# Editing a nanobody against the ClpP protease subunit

The target was the ATP-dependent Clp protease proteolytic subunit (ClpP).

Target sequence: MSFVPMVIEQTNLGERSYDIYSRLLKDRIIMLNSEVTDESASTVIAQLLFLESQFPDKDINFYINSPGGSITAGMAIYDTMQYIKPDVSTICVGLAASMGSFLLSSGAKGKRFALPNSEILIHQPSVYGGFKGQATDIKIHTDWLLKTKDKLTKIYSNNTGQSIEKLESDMERDFFMSAEESKNYGLIDEILIR

Starting nanobody, numbered sequentially rather than by an antibody scheme: QVQLVESGGGLVQAGGSLRLSCAVSGRTLGIIMAGWFRQAPGKEREFVAGITWSGSVTYVADSAKGRFTISRDNAKNSVYLQMDSLKPEDTALYYCAALEYKLGFKPDNSGDYTYWGQGTQVTVSS

Predicted complex (target, then binder):
């Protein structure tokens, strides 16, 4: 993003200027508007920890518009969401795919939302470009991928109430859902309409 | 524009049961939760139970846990509170309420609920 808009807030001590994301963070809003990477995850985690330190009893609002990305980066966000004291409410805007939908479904129960035209996608983990190395190295990475698949599927099962068997079947390939379908599936709790 | 009408209150002996109903009418677009609150004479209004508009998640106050069950019927656009093993301390005016989404809402905070019914009296005799 080459431009971050600035906003001005009138306070009893005069005008204060913020970039838009810093101003939203003041309201306990975190935005994930990109691929899940080590860099984007580090930024989200830092904001989660900061908001906990400010007010450990107030909800955090985590907006997600993401195609997913790195599984380990996504798991770091997930673990932090579960670790900190505040409830993390998740809101899908646009797309929550792969690790994006994983994080969406991992919000606090009753506080997982989507806007009406959101698209939600689940699928099994994959590796773009394959594994390289000696046969032993390839087996080590494949074993890790399969264990990771089982772990993600188990968490999805807990989040949605769907059986492991159904999730394995649905996640075999890209499984696209509308906001309404994802609510019925158990990935979100409500669709936000005004 | 949302109207809530409670019914099903009355007098019941301790250990008995009642089922409260809340009929919800009007524009329900944007409602994400319904809840039951109660207020005994001289006491502050307190949370009893809440349910997501979809019916998927319920919340029950510690004082009511194991005894009260909240449910919702989408076809009738109604919210129910099944009250079992009633005690004299359950005597109160019971309100149905609906919550429009707002940043930082809490299911058990009466101040976050947007629409309120008139209440139905529940009296539990010893």
């Amino acid at each position: 993003m080459s431009f971050v808009p600035m906003v001005i807030e009138q306070t009893n001590l005069g005008e204060r200027s913020y970039d838009i994301y810093s101003r939203l963070l003041k309201d306990r809003i975190i935005m994930l508007n990109s691929e899940v990477t080590d860099e984007s995850a580090s930024t989200v985690i830092a904001q989660l920890l900061f908001l906990e330190s400010q007010f450990p009893d107030k909800d955090i609002n985590f907006y997600i518009n993401s195609p997913g990305g790195s599984i380990t980066a996504g798991m770091a966000i997930y673990d932090t969401m579960q670790y900190i004291k505040p409830d993390v409410s998740t809101i899908c805007v646009g797309l929550a795919a792969s690790m994006g939908s994983f994080l969406l479904s991992s919000g606090a129960k009753g506080k997982r939302f989507a806007l009406p035209n959101s698209e939600i996608l689940i699928h099994q983990p994959s590796v773009y470009g394959g594994f390289k190395g000696q046969a032993t190295d390839i087996k080590i990475h494949t074993d890790w991928l399969l264990k990771t698949k089982d772990k993600l599927t188990k968490i999805y099962s807990n989040n949605t109430g769907q059986s492991i068997e159904k999730l394995e079947s649905d996640m075999e390939r890209d499984f696209f859902m509308s906001a309404e379908e994802s609510k019925n599936y158990g990935l979100i709790d409500e669709i936000l309409i005004r | 524009q949302v109207q809530l009408v409670e019914s099903g209150g009355g007098l019941v002996q301790a250990g008995g049961s009642l089922r409260l109903s809340c009929a919800v009418s009007g524009r329900t677009l944007g409602i994400i939760m319904a809840g039951w609150f109660r207020q005994a004479p001289g006491k502050e209004r307190e949370f009893v139970a809440g349910i997501t508009w979809s019916g998927s998640v319920t919340y029950v106050a510690d004082s009511a846990k194991g005894r009260f069950t909240i449910s919702r019927d989408n076809a009738k656009n109604s919210v129910y509170l099944q009250m079992d093993s009633l005690k004299p301390e359950d005597t109160a005016l019971y309100y149905c309420a609906a919550l429009e989404y707002k940043l930082g809402f809490k299911p058990d905070n009466s101040g976050d609920y947007t629409y309120w019914g008139q209440g139905t009296q529940v009296t539990v005799s010893s």

Every structure here was predicted, and every verdict on binding was computed from those structures rather than measured.

1. S56I with G104N ranked far worse than the starting design, the first parent. The binder's Ser56 (CDR2) and Gly104 (CDR3) had only grazed target Asp189 and Asn61, respectively, yet the candidate could not be placed reliably. Those faint contacts did not explain the result.

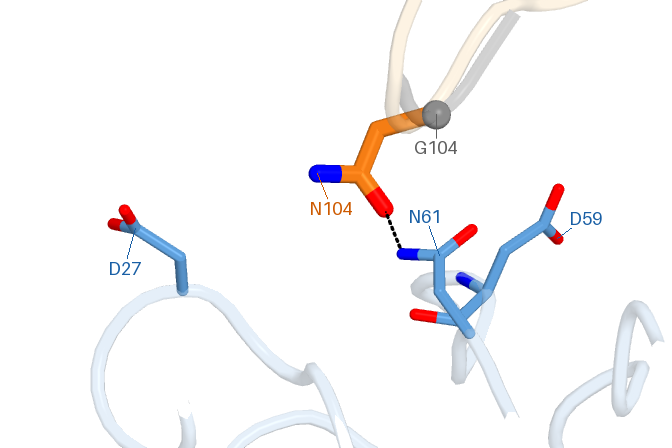
G104N near target Asp27, Asp59 and Asn61, with the old side chain gray, the new one orange and target residues blue. Here and below, any dashes link polar atoms that lie close in one sampled model; only those that persist from model to model count as bonds in the text.

2. F105G with K106L brought a large predicted loss. In CDR3, Phe105 had rested against target Phe113, while Lys106 brushed target Asp57. The edits removed an aromatic ring and a positive charge near an acidic residue, and no dependable pose emerged. Either change could have been responsible.

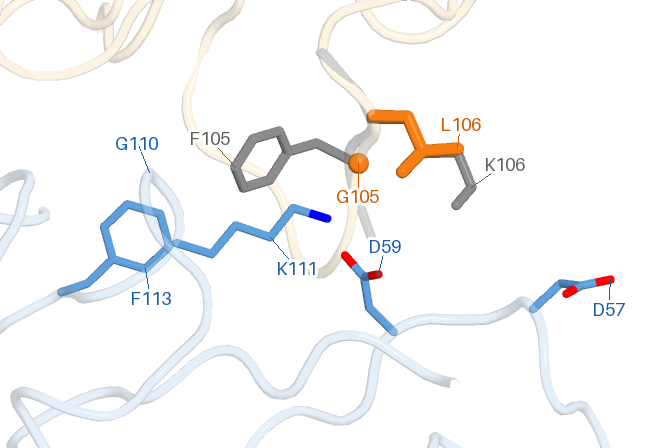
F105G and K106L overlaid on the parent's pose, near target Asp57, Asp59 and Phe113.

3. Y101L and G104L together were predicted to be highly damaging. Tyr101 in CDR3 had lain against target Phe113 and Leu192, and Gly104 had skimmed target Asn61. The candidate's placement was uncertain. Leucine may have been a poor substitute for the flat ring, or too bulky for the glycine's place.

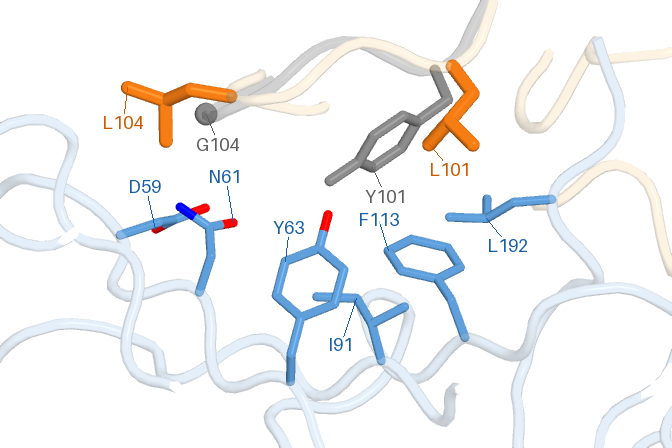
Y101L and G104L overlaid on the parent's pose, near target Asn61, Phe113 and Leu192.

4. With Y101K and F105L, predicted affinity fell sharply. Both of the binder's rings that met target Phe113 were gone, one replaced by a charged chain, and the model found no convincing arrangement. This suggested that the hydrophobic patch favored aromatic partners, without showing which ring mattered more.

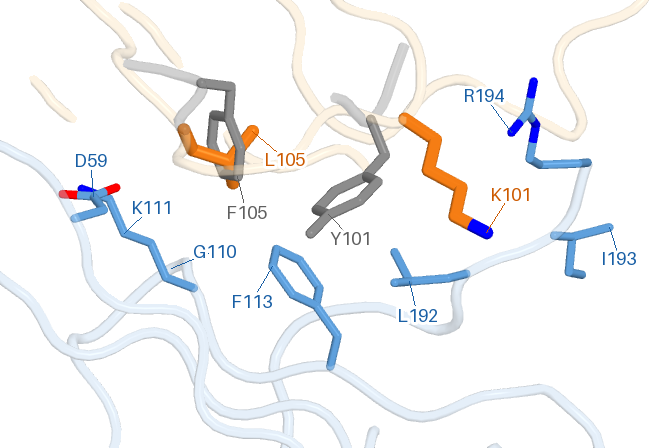
Y101K and F105L overlaid on the parent's pose, near target Phe113 and Leu192.

5. The candidate carrying I32K and S54M ranked far worse. Ile32 in CDR1 had nestled against target Phe113 and Glu190, and Ser54 in CDR2 had made a backbone hydrogen bond to that glutamate. Lysine could in principle pair with Glu190, but no trustworthy complex formed. A charge beside Phe113 or methionine's extra bulk may have interfered.

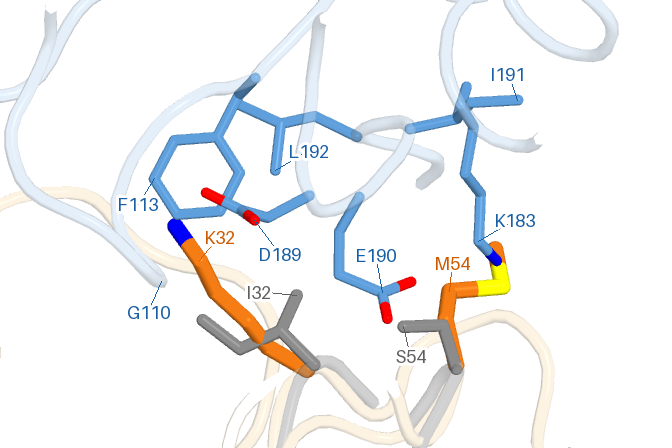
I32K and S54M overlaid on the parent's pose, near target Phe113, Asp189 and Glu190.

6. G104Y plus F105Y produced a steep predicted loss, and left the binding mode unresolved. Position 105, the partner of target Phe113, stayed aromatic but acquired a hydroxyl, while a large ring replaced the glycine near target Asn61. Crowding or reduced loop flexibility was a plausible cause.

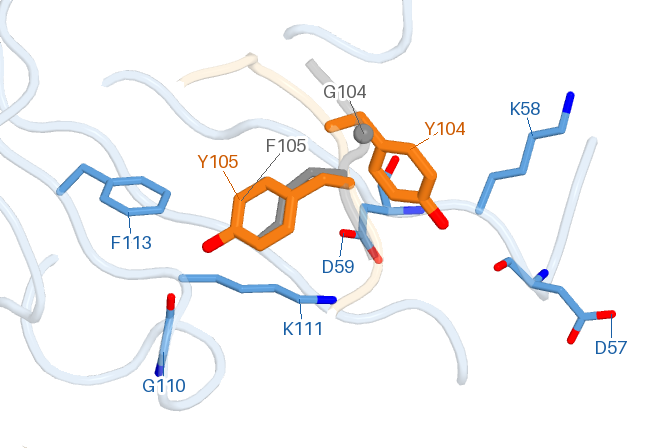
G104Y and F105Y overlaid on the parent's pose, near target Asp59, Lys111 and Phe113.

7. L29S was predicted to be advantageous, and this candidate became the parent. Leu29 in CDR1 had pressed against target Ile193, which serine touched only lightly. Reduced contact did not itself explain the gain, although a smaller, polar residue may have let the loop settle more easily beside the end of the target chain.

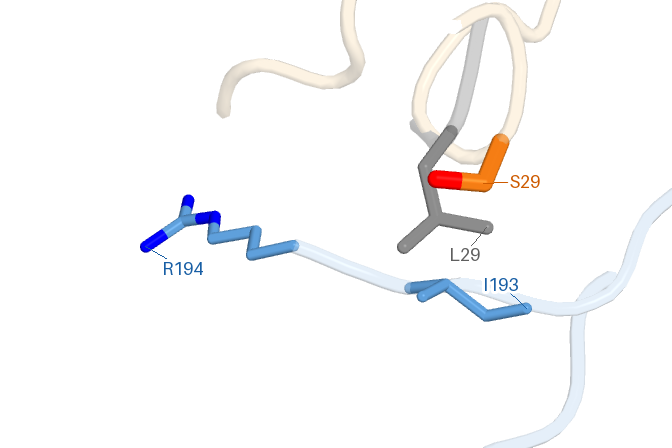
L29S beside target Ile193 and Arg194.

8. I32W with Y59V ranked far below the new parent. The binder's Ile32 had fitted against target Phe113 and Glu190, and its Tyr59 in CDR2 had brushed target Lys109 and Gly110. The candidate had no reliable pose. Tryptophan may have overfilled the first site, though shortening the tyrosine could also have mattered.

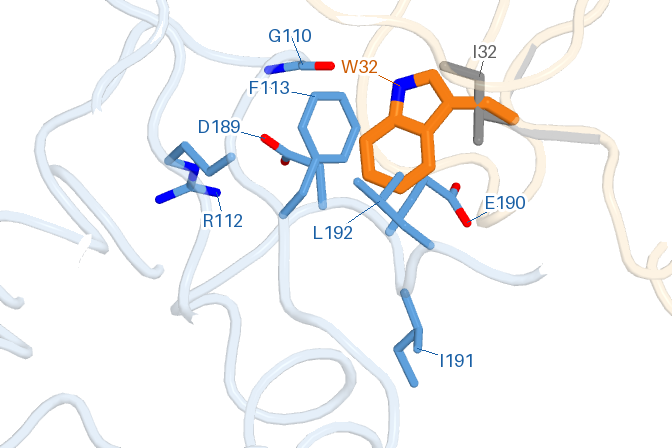
I32W overlaid on the parent's pose, near target Phe113, Glu190 and Leu192.

9. Predicted affinity dropped heavily with I32A and Y101L. Both binder positions had leaned on target Phe113, with Ile32 also reaching Glu190 and Tyr101 reaching Leu192. The smaller replacements gave no credible complex, suggesting that hydrophobic character was insufficient without the shape to cover this patch.

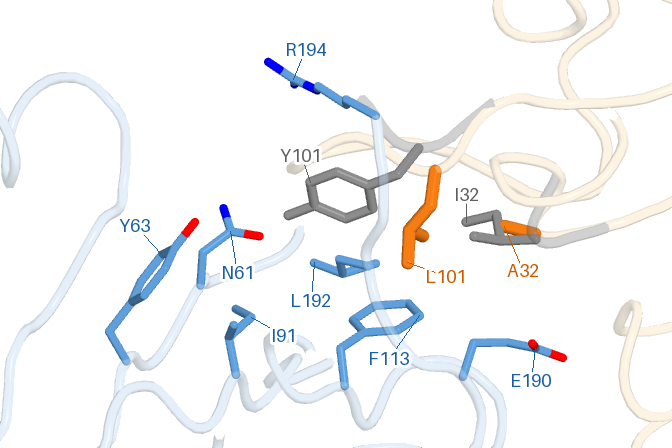
I32A and Y101L overlaid on the parent's pose, near target Phe113, Glu190 and Leu192.

10. Y101F with K106R ranked worse. Phe101 preserved the tyrosine's packing against target Phe113 and Leu192, whereas Arg106 lost the lysine's light touch on target Asp57 and found no lasting partner. Keeping the ring and the charge was compatible with a defined pose, but the predicted loss could not be assigned to either edit.

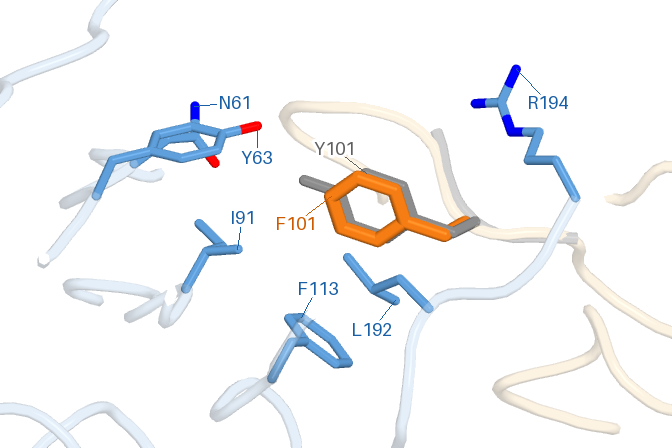
Y101F among target Tyr63, Ile91, Phe113 and Leu192.

11. V57G alone was predicted to be severely damaging. The binder's Val57 in CDR2 had sat against the target loop at Lys109 and Gly110, and without it the nanobody could not be positioned with confidence. Glycine removed that packing surface and probably loosened the binder's backbone too.

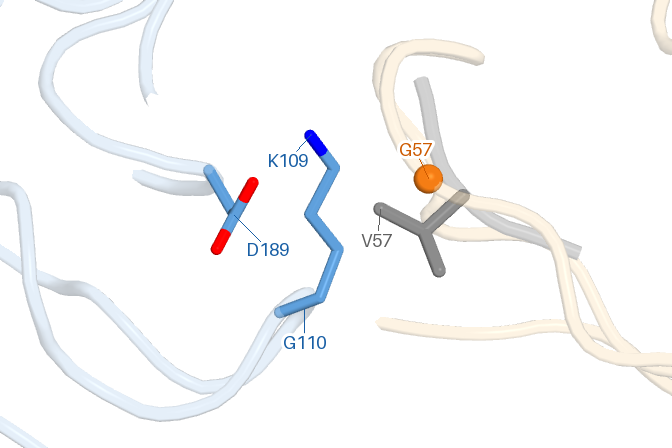
V57G near target Lys109, Gly110 and Asp189.

12. S56T was predicted to be tolerated, ranking about level with the parent, and was not carried forward. Threonine grazed target Asp189 just as serine had. It kept a hydroxyl suited to an acidic neighbor, and its extra methyl group apparently added little.

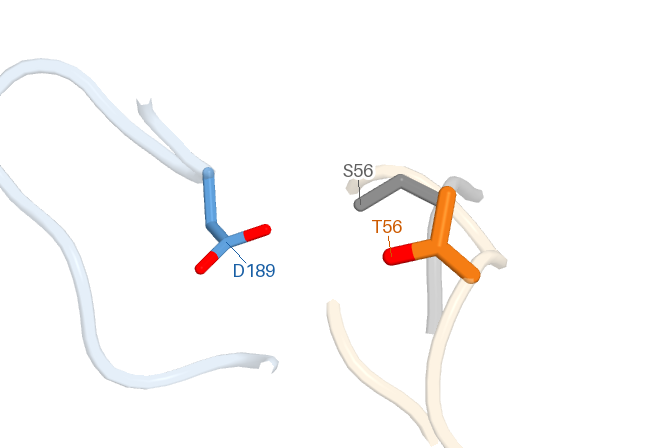
S56T beside target Asp189.

13. G30N with K102T gave a predicted gain, and both edits entered the parent. In CDR1, Gly30 had skimmed target Ile193, and asparagine extended that light contact to Arg194. Position 102 in CDR3 had no persistent partner before or after. Elsewhere, the binder's Ser56 gained a hydrogen bond to target Asp189, and its Lys106 a salt bridge with target Asp59. The benefit may therefore have come indirectly, through loop positioning.

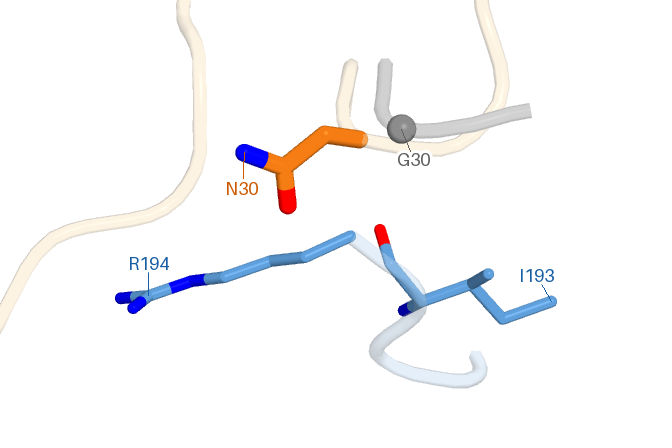
G30N beside target Ile193 and Arg194.

14. Combining W53F and F105W caused a large fall in predicted affinity, with no well-defined complex. Trp53 in CDR2 had made a backbone hydrogen bond to target Glu190. Phe105 had made backbone hydrogen bonds to target Asp59 and Lys111 while packing against Lys111 and Phe113. Both replacements were aromatic, so altered ring size may have displaced a backbone at either site.

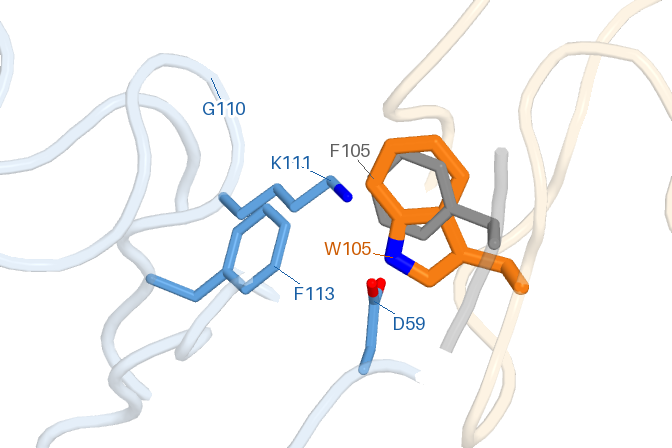
F105W among target Asp59, Gly110, Lys111 and Phe113.

15. N30S with D108G ranked better, and this candidate took over as parent. Ser30 kept the asparagine's slight contact with target Ile193 but no longer reached Arg194. Neither aspartate nor glycine at position 108 in CDR3 engaged the target consistently. The contacts offered no explanation, though removing a negative charge might have helped near a surface with several acidic residues.

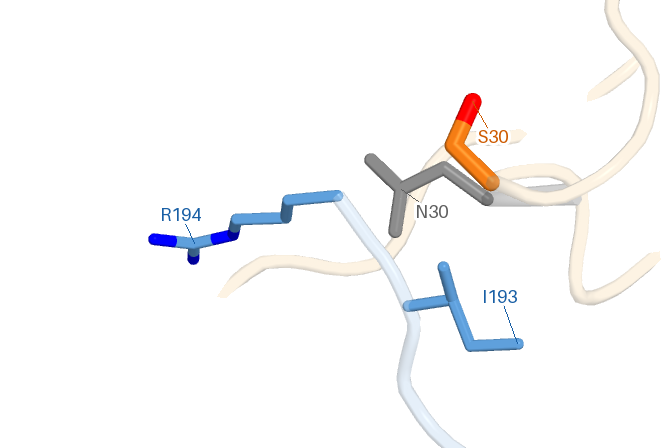
N30S beside target Ile193 and Arg194.

16. On its own, I32D led to a large predicted loss and an uncertain pose. It exchanged the isoleucine lying against target Phe113 and Glu190 for a carboxylate, probably sacrificing hydrophobic packing while repelling the glutamate. This isolated the importance of position 32, in keeping with the paired edits that had put lysine, tryptophan or alanine there.

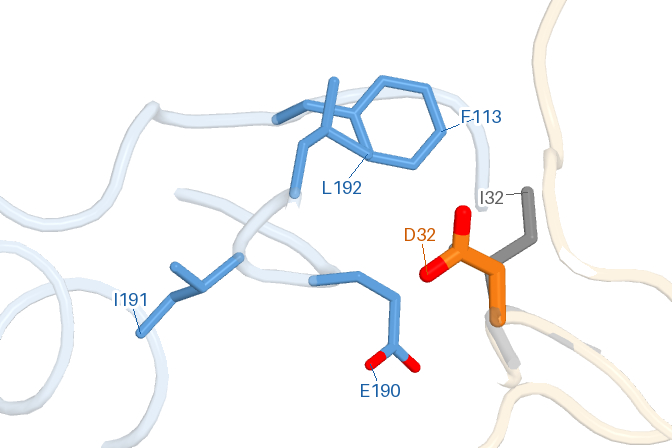
I32D overlaid on the parent's pose, near target Phe113, Glu190 and Leu192.

17. S29F with W53R was predicted to be damaging. Ser29 had by then settled against target Ile193, and phenylalanine reached Arg194 as well. Arg53 replaced the tryptophan's backbone hydrogen bond to target Glu190 with packing and a salt bridge. However, the binder's Arg27 lost its hydrogen bond to the Arg194 backbone, while Ile32 lost its packing and Ser54 a hydrogen bond at Glu190. The new contacts seemed to have come at their neighbors' expense.

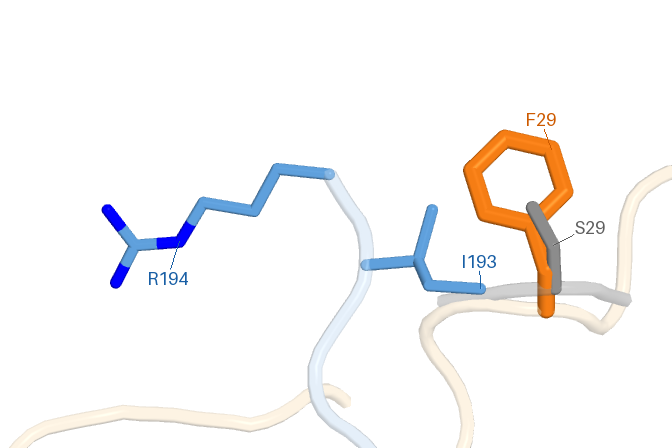
S29F beside target Ile193 and Arg194.

The best design overall was candidate 15, which differed from the start by L29S, G30S, K102T and D108G. It ranked far better than the starting nanobody and had a confidently predicted interface.

Final sequence: QVQLVESGGGLVQAGGSLRLSCAVSGRTSSIIMAGWFRQAPGKEREFVAGITWSGSVTYVADSAKGRFTISRDNAKNSVYLQMDSLKPEDTALYYCAALEYTLGFKPGNSGDYTYWGQGTQVTVSS

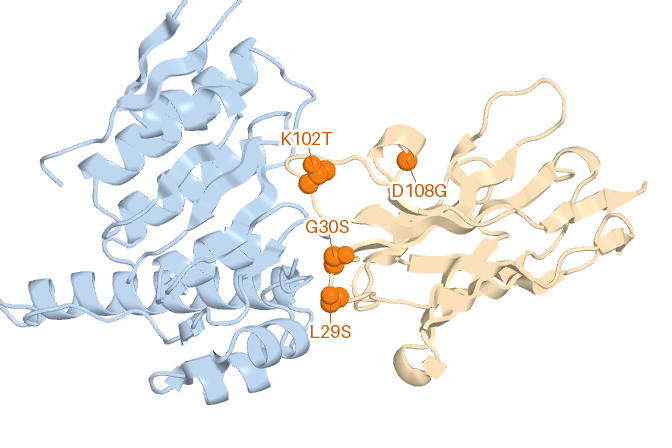
The final complex, with the target pale blue, the binder pale orange and side chains that differ from the start shown as orange spheres.

For this target, the predictions favored a closely fitted hydrophobic center. The binder's Ile32, Tyr101 and Phe105 covered target Phe113, with Tyr101 also meeting Leu192. That argued for a medium, branched side chain at 32 and for retaining both rings, although the rings were only ever edited in pairs with another change. The binder's Val57 supplied compact packing on target Lys109 and Gly110, and its unedited Leu103 lay against target Ile29 and Asn61.

Around that center, the predictions favored polar contacts. The binder's Trp53, Ser54 and Ser56 hydrogen-bonded to the target's Asp189 and Glu190 stretch, with serine or threonine acceptable at 56. Its Tyr59 and Arg27 bonded to the target backbone at Lys109 and Arg194, respectively. Lys106 paired its positive charge with target Asp59, despite lying close to the like-charged Lys111.

Small serines at binder positions 29 and 30 suited the edge near target Ile193, and positions 102 and 108 did not need their charges. The clearest things to avoid were an acid at binder position 32 and glycine at 57. Paired edits also cautioned against replacing Gly104, resizing the aromatic residues, or adding contacts that cost the existing bonds around target Glu190.